Fitting antibody loops to a Bacillales flavoprotein

A surface that mixes acidic, polar and hydrophobic side chains poses a chemical problem: a binder must cover the oily groups without stranding the polar ones away from water or a partner. Here that surface belongs to a flavoprotein from Bacillales, possibly a single domain of it, and the binder is an antibody Fv.

Target sequence: MISKDYKAREISAGELVDFGYKESITGWEQGFNFAKEEGNKWDLNEVSIIPLREDEIMAILSATLVIDGKKLDNVSLFFQTFKKQEKNDWKLIRSYIETGVPKENINKIQFK

Starting antibody: VH: QVQLQQPGAELVKPGASVKLSCKASGYTSGVVSMHWVKQRPGRGLEWIGRIFPFNGNTKYNEKFKSKATLTVDKPSSTAYMQLSSLTSEDSAVYYCARIYMGFVIKELYWGQGTTLTVSS VL: QAVVTQESALTTSPGETVTLTCRSSTGAITRSNFVNWVQEKPDHLFTGLIGGTIFRIPGVPARFSGSLIGDKAALTITGAQTEDEAIYFCALYYNGVRVFGGGTKLTVL

A model of the two together, with the target as the first chain:
């Protein structure tokens, strides 16, 4: 799942935080627990999968919180690097997270 | 940083209603909620409720459900709390607070409070 | 209704490590309770310290940290300073509502 050597960065409106494995576990659990409440859910979408090297891929995901059937006006973009382990297991080793992205900008994503 | 601007004081008569304001400045992203808190001497802090500005969704402490009404005006970035049928028990300092929830970036900003006096 | 309990008062000295705790009447505090810690200084000055149980609010000194210890939430001040003399409140999240503790008055002598 998540590597003990995991390194990540979140950017939000001029704030920048580097964090590791321990913080990521708390972040995921809090997001999951919030979505368990009535009227809350995450709208998750795969944006792209990029092979980086033979044993590493980057998955680009968008996440939008839905509260009482209405999506937030913005999304979080997760750039997740997975590394292949023994027996075709994959671990998350690195993340870059952009929060507060206006949701209309997702429609402007282009790959050349 | 985000700042929350509240009027310093309000003086109102019993039985009236009052609408307290909380104007936010500064940019925020992600999940933002506006919370209201009552403080009386010797009574600690009481959470009144919160509103999500993006959809107007509210949740209230049951104790305040018939007393308080939360609204927002998105163009002015101003949250409001209306208190109805005022009594001396409503005399207190009222704070707004803004909670921002990124993945690990959290913000928790409080206003300076409005002192409400309900005088007979 | 949940009751949230804090020490009424604690005394420490400059340079010491002090831990304030927050306990719930409903059972063990977990990450699903999204614990917030706030500091109140004279003339109703409130400053958010910790959000989401462990995450320091931007601009808060690194000596402040949040954690779960056993069944309780904790605010630890590592190397207390005289300006840390204040009242500290925790707030817990339960099913969409928040409940404040009674506050801990910290004296730094």
């Amino acid at each position: 799942m998540i590597s003990k050597d995991y390194k990540a960065r979140e950017i939000s409106a001029g704030e920048l935080v580097d964090f590791g494995y321990k913080e990521s576990i708390t972040g995921w659990e809090q997001g999951f627990n919030f979505a368990k409440e009535e009227g809350n859910k995450w709208d998750l979408n795969e944006v792209s999968i990029i092979p980086l090297r033979e044993d590493e891929i980057m998955a680009i995901l968008s996440a939008t919180l839905v509260i009482d059937g209405k999506k937030l006006d913005n999304v979080s973009l997760f750039f997740q690097t997975f590394k292949k382990q023994e027996k075709n297991d994959w671990k998350l080793i690195r993340s870059y997270i952009e929060t507060g992205v206006p949701k209309e900008n997702i429609n402007k994503i282009q790959f050349k | 940083q985000v700042q929350l601007q509240q009027p310093g004081a309000e003086l109102v008569k019993p039985g009236a209603s009052v609408k307290l304001s909380c104007k936010a400045s500064g940019y925020t992203s992600g999940v933002v909620s506006m919370h209201w808190v009552k403080q009386r001497p010797g009574r600690g802090l009481e959470w009144i409720g919160r509103i999500f500005p993006f959809n107007g969704n509210t949740k209230y402490n049951e104790k305040f459900k018939s007393k308080a009404t939360l609204t927002v005006d998105k163009p002015s970035s101003t949250a409001y709390m209306q208190l109805s049928s005022l009594t001396s028990e409503d005399s207190a300092v009222y704070y707004c607070a803004r909670i921002y929830m990124g993945f690990v970036i959290k913000e928790l900003y409080w206003g300076q409070g409005t002192t409400l006096t309900v005088s007979s | 209704q949940a009751v949230v309990t804090q020490e009424s008062a604690l005394t420490t000295s400059p340079g010491e490590t002090v831990t304030l705790t927050c306990r719930s009447s409903t059972g063990a505090i977990t990450r699903s309770n999204f614990v917030n810690w706030v500091q109140e200084k004279p003339d109703h000055l409130f400053t958010g310290l910790i959000g989401g149980t462990i995450f320091r609010i931007p601009g808060v000194p690194a000596r402040f940290s949040g954690s779960l210890i056993g069944d309780k939430a904790a605010l630890t001040i590592t190397g207390a300073q005289t300006e840390d003399e204040a009242i500290y409140f925790c707030a817990l999240y339960y099913n969409g509502v928040r409940v404040f503790g009674g506050g801990t008055k910290l004296t730094v002598l």

All structures and binding outcomes here come from computation, and none has been measured. Numbering runs sequentially along each chain. Antibody residues are marked heavy or light, and each mutant is made from the baseline, the best design so far.

What do heavy V31P in CDR-H1 and heavy F103I and V104S in CDR-H3 do?

Result: Predicted binding is reduced. Heavy Phe103 fills a pocket of target Phe19, Ser24, Gly27, Trp28, Phe78 and Ile97, whereas isoleucine misses Ser24 and Phe78. Heavy Ser104 adds a hydrogen bond to target Glu10 but leaves Val17. Heavy Pro31 retains the valine's contacts, although its neighbours lose some. Poorer hydrophobic filling may contribute.

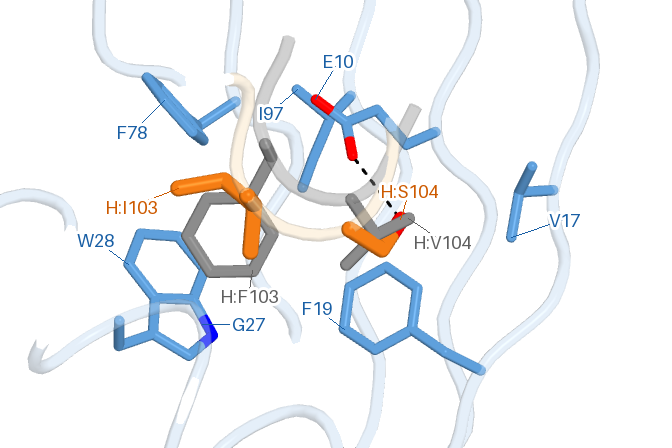
Heavy F103I and V104S beside target Glu10, Phe19 and Trp28, with old side chains gray, new ones orange and target residues blue. Each close-up shows one of several predicted models, with close polar atoms joined by dashes; the text counts only contacts that most of the models share.

What follows from heavy Y100P and F103S, with light Y93R in CDR-L3?

Result: Predicted binding is greatly reduced. Heavy Ser103 bonds to target Glu10 but vacates the pocket, a likely cost. Heavy Pro100 loses the tyrosine's hydrogen bonds to target Ser12 and Thr99. Light Arg93 meets target Glu37 with a salt bridge in place of a hydrogen bond.

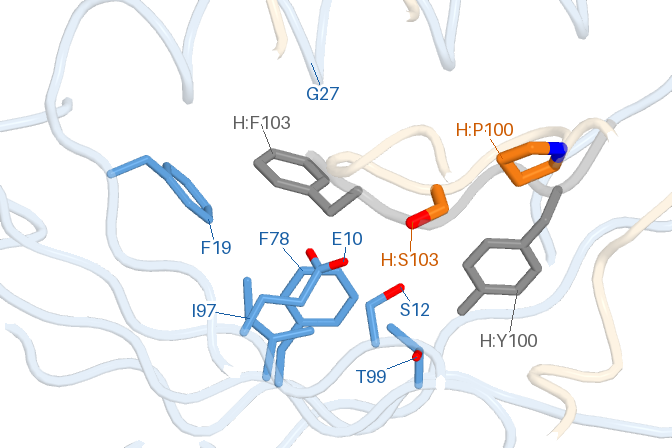
Heavy F103S and Y100P beside target Glu10, Ser12, Phe19 and Thr99.

How do light R31T in CDR-L1 and light T53V in CDR-L2 fare?

Result: The pair is predicted to improve binding and enters the baseline. Light Thr31 exchanges a salt bridge with target Glu29 for a hydrogen bond and rests against Gln30, while light Ser32 gains a bond to target Asn33. Light position 53 only grazes target Gln30 either way. A short polar residue may fit this helix better than flexible arginine.

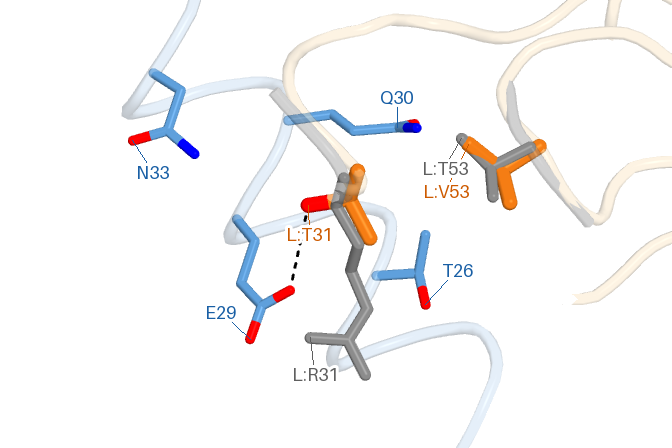
Light R31T and T53V beside target Thr26, Glu29, Gln30 and Asn33.

What about heavy V104A with light F55Y in CDR-L2?

Result: Predicted binding is essentially unchanged, so the baseline stays. Heavy Ala104 keeps the backbone bond to target Glu10 but loses Val17. Light Tyr55 adds hydrogen bonds to the backbone of target Glu23 and Gly27. Gains and losses may cancel.

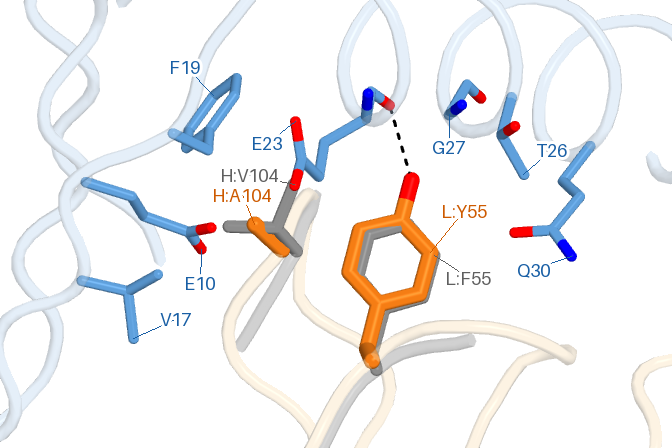
Light F55Y and heavy V104A beside target Val17, Phe19, Glu23 and Gly27.

What happens with heavy N55V in CDR-H2 and heavy Y100S?

Result: Predicted binding is improved, and both replacements are kept. Heavy Val55 packs against target Ile67 instead of bonding to its backbone, and still touches Lys70. Nonpolar contact plausibly suits this spot. Heavy Ser100 has no stable partner, so the tyrosine's bonds to target Ser12 and Thr99 appear dispensable in this combination.

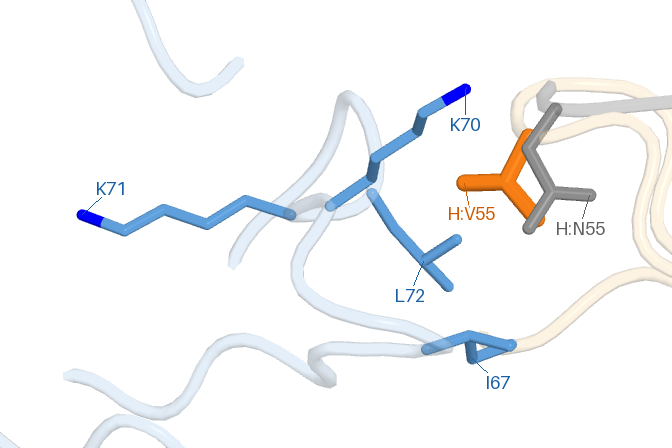
Heavy N55V beside target Ile67 and Lys70.

What do heavy F52E and V55T in CDR-H2 do alongside light Y93F?

Result: They are predicted to impair binding severely. Heavy Glu52 loses target Phe34 and sets a charge against hydrophobic Ile67, probably at a cost in lost hydration. Heavy Thr55 lets go of target Ile67, and light Phe93 lacks the hydroxyl that bonds to target Glu37.

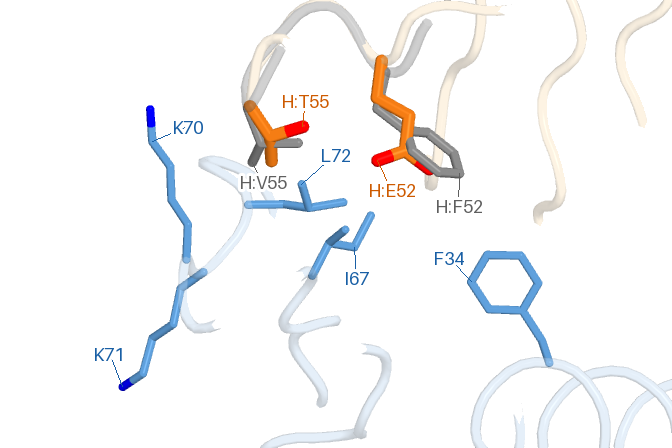
Heavy V55T and F52E beside target Phe34, Ile67 and Lys70.

How does heavy V55N fare with light Y93L?

Result: Predicted binding is reduced. Heavy Asn55 recovers its bond to the backbone of target Ile67 but gives up packing there. Light Leu93 loses the tyrosine's hold on target Glu37 and finds no lasting substitute. Either replacement could be responsible.

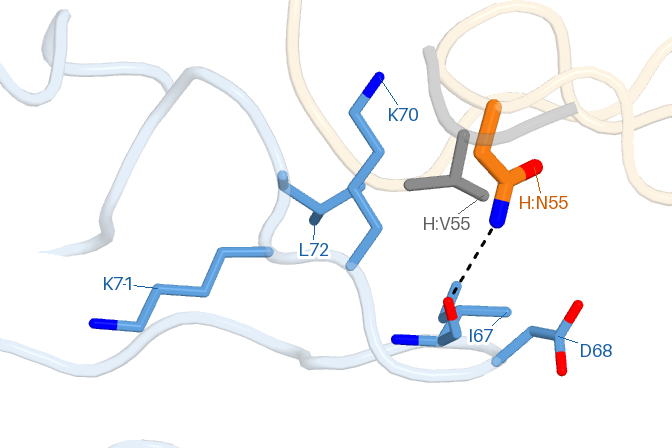
Heavy V55N beside target Ile67, Asp68 and Lys70.

What comes of light F34L, G52K and Y93N, one in each light-chain CDR?

Result: Predicted binding is sharply reduced. In the baseline, light Phe34 lies against target Gln30 and Phe34, the light Gly52 backbone bonds to target Gln30, and light Tyr93 bonds to target Glu37. The mutant cannot be placed reliably, so its contacts offer no explanation.

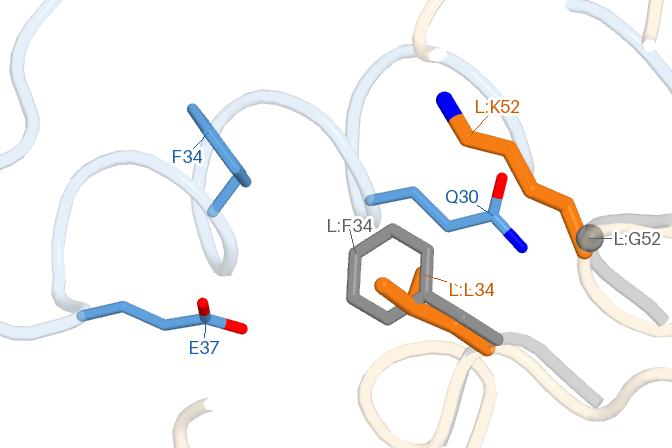
Light F34L and G52K with target Gln30, Phe34 and Glu37.

What about heavy S29N in CDR-H1 with light G52L?

Result: This mutant is predicted to impair binding greatly. Heavy Asn29 touches target Gly100 but loses the serine's hydrogen bond to target Ser12. Light Leu52 leans on target Gln30 without glycine's backbone bond. The larger side chains may disturb closely fitted polar contacts.

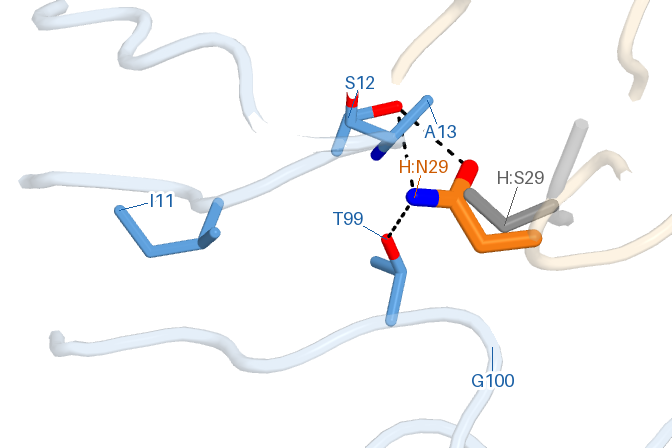
Heavy S29N beside target Ser12 and Gly100.

What do heavy G30I in CDR-H1 and heavy G102A in CDR-H3 do?

Result: Predicted binding is reduced. Heavy Ile30 loses the backbone bond to target Asn74, and neighbouring heavy Ser29 releases target Ser12. Heavy position 102 remains in marginal contact. Glycine may permit a loop shape that branched isoleucine resists.

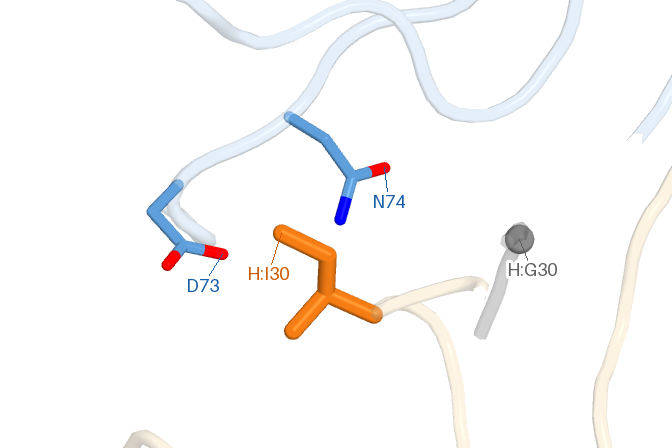
Heavy G30I beside target Asp73 and Asn74, with the old binder laid onto the new pose.

How do light G52T and V53I fare?

Result: Predicted binding is about the same, and neither is adopted. Light Thr52 bonds to target Gln30 in place of glycine's backbone, while light Ile53, like valine, only brushes it. Position 52 may tolerate a modest side chain that preserves hydrogen bonding.

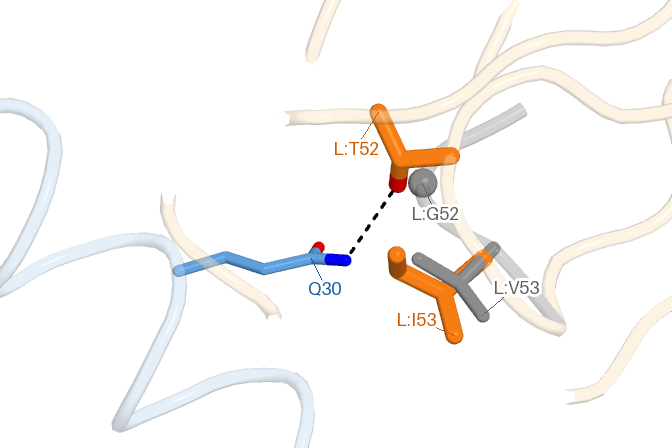
Light G52T and V53I beside target Gln30.

What follows from heavy F52Q with light F34S?

Result: Predicted binding is greatly reduced. Heavy Gln52 keeps target Ile67 but loses target Phe34, and light Ser34 no longer holds target Gln30 or Phe34. Removing both aromatic rings probably leaves that hydrophobic target residue poorly covered.

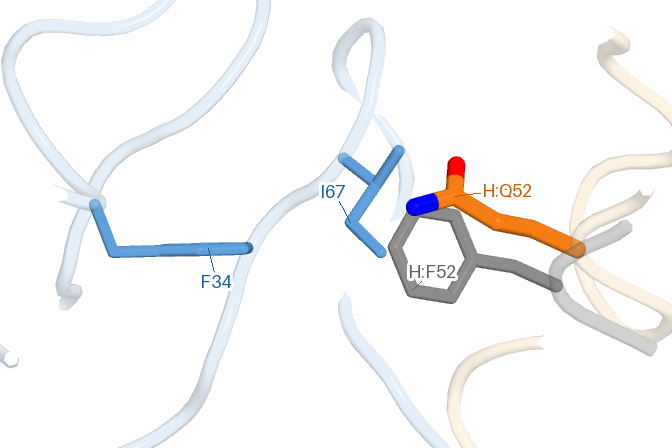
Heavy F52Q beside target Phe34 and Ile67.

What happens with heavy V31I plus light F34E and I54P?

Result: Together they are predicted to improve binding, and all join the baseline. Heavy Ile31 keeps target Leu65 and Leu72 and extends to Phe34 and Trp42. Light Glu34 retains target Gln30 but leaves target Phe34, and light Pro54 in CDR-L2 loosens contact with target Thr26. Fuller hydrophobic packing by isoleucine is a plausible cause, though no mutant isolates it.

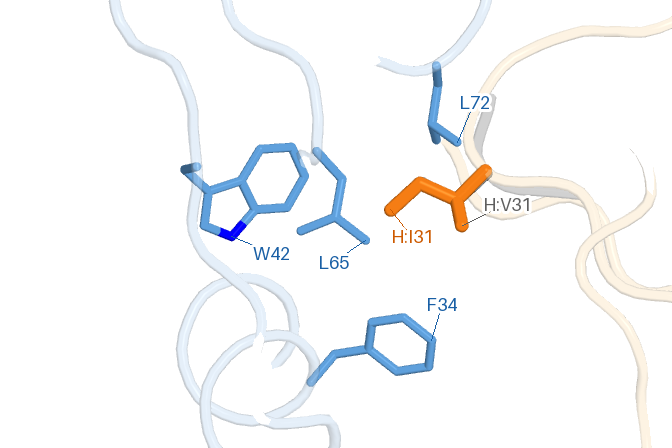
Heavy V31I beside target Phe34, Trp42, Leu65 and Leu72.

What do light E34N and P54Q do?

Result: Predicted binding is strongly reduced. Light Asn34 and Gln54 add hydrogen bonds to target Gln30 and Thr26 respectively, so local contacts do not explain the drop. Elsewhere, heavy Ser29 loses target Ser12 and Thr99, and heavy Ile31 loses target Phe34, suggesting that the antibody shifts.

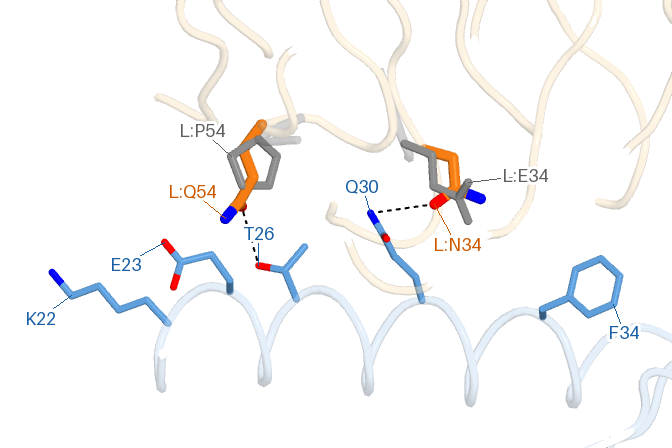
Light E34N and P54Q beside target Thr26, Gln30 and Phe34.

How do heavy F103K and I105Y fare with light Y94G in CDR-L3?

Result: They are predicted to impair binding severely. Heavy Lys103 forms a salt bridge with target Glu10 but abandons the pocket. Heavy Tyr105 loses packing against target Glu10, Ile11 and Leu16, and both positions lose their backbone bonds to Glu10. Light position 94 stays peripheral. Charge pairing seems a poor substitute for this loop's original fit.

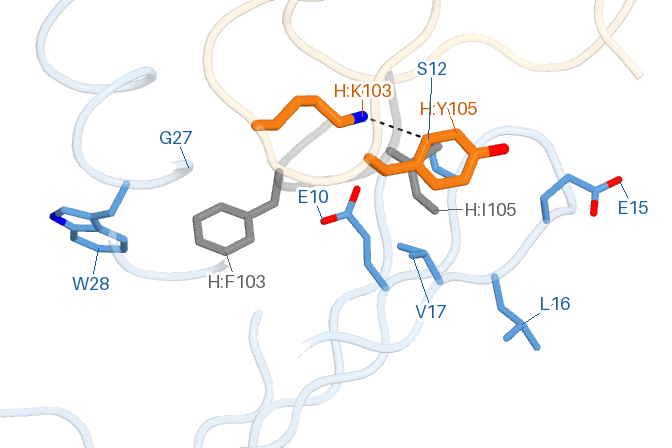
Heavy I105Y and F103K beside target Glu10, Ser12, Val17 and Trp28.

What comes of heavy K59H in CDR-H2 with light P54H and N95H?

Result: Predicted binding is greatly reduced. Light His95 in CDR-L3 loses a backbone bond to target Glu37. Heavy position 59 and light position 54 only skim target Glu38 and Thr26, before and after. A few other contacts lapse, but these changes hardly explain so large a drop.

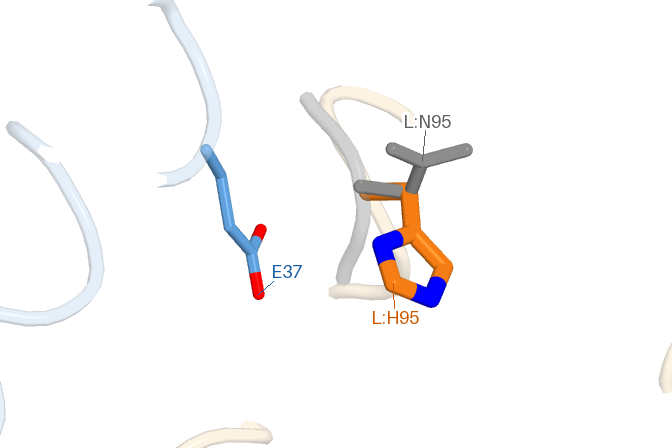
Light N95H beside target Glu37.

The best design carries heavy V31I, N55V and Y100S with light R31T, F34E, T53V and I54P. Its predicted binding is greatly improved over the start, and its interface is modelled with confidence.

Its sequence: VH: QVQLQQPGAELVKPGASVKLSCKASGYTSGIVSMHWVKQRPGRGLEWIGRIFPFVGNTKYNEKFKSKATLTVDKPSSTAYMQLSSLTSEDSAVYYCARISMGFVIKELYWGQGTTLTVSS VL: QAVVTQESALTTSPGETVTLTCRSSTGAITTSNEVNWVQEKPDHLFTGLIGGVPFRIPGVPARFSGSLIGDKAALTITGAQTEDEAIYFCALYYNGVRVFGGGTKLTVL

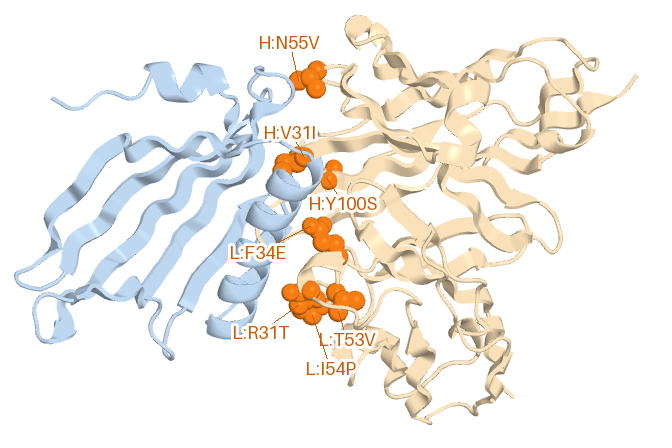
The whole final complex, with the target pale blue, the binder pale orange and side chains that differ from the start as orange spheres.

What the predictions favor is inferred from grouped replacements. In CDR-H3, they favor aromatic heavy Phe103 in the pocket and heavy Ile105 along the target strand, with the backbone of heavy 103 to 105 bonded to target Glu10. They also favor hydrophobic heavy Ile31, Phe52 and Val55 over the patch of target Phe34, Trp42, Leu65, Ile67 and Leu72.

Around these anchors, the favored residues are small and hydrogen bonded: heavy Ser29 at target Ser12, heavy Gly30 at target Asn74, and light Thr31 at target Glu29 and Gln30. Light Tyr93, near target Glu37 and Glu38, is worth keeping, since every mutant replacing it is predicted to bind less well. The predictions argue against polar or charged residues at heavy 52 and 103, bulk at heavy 30 or light 52, and new hydrogen bonds or salt bridges bought at the expense of hydrophobic packing.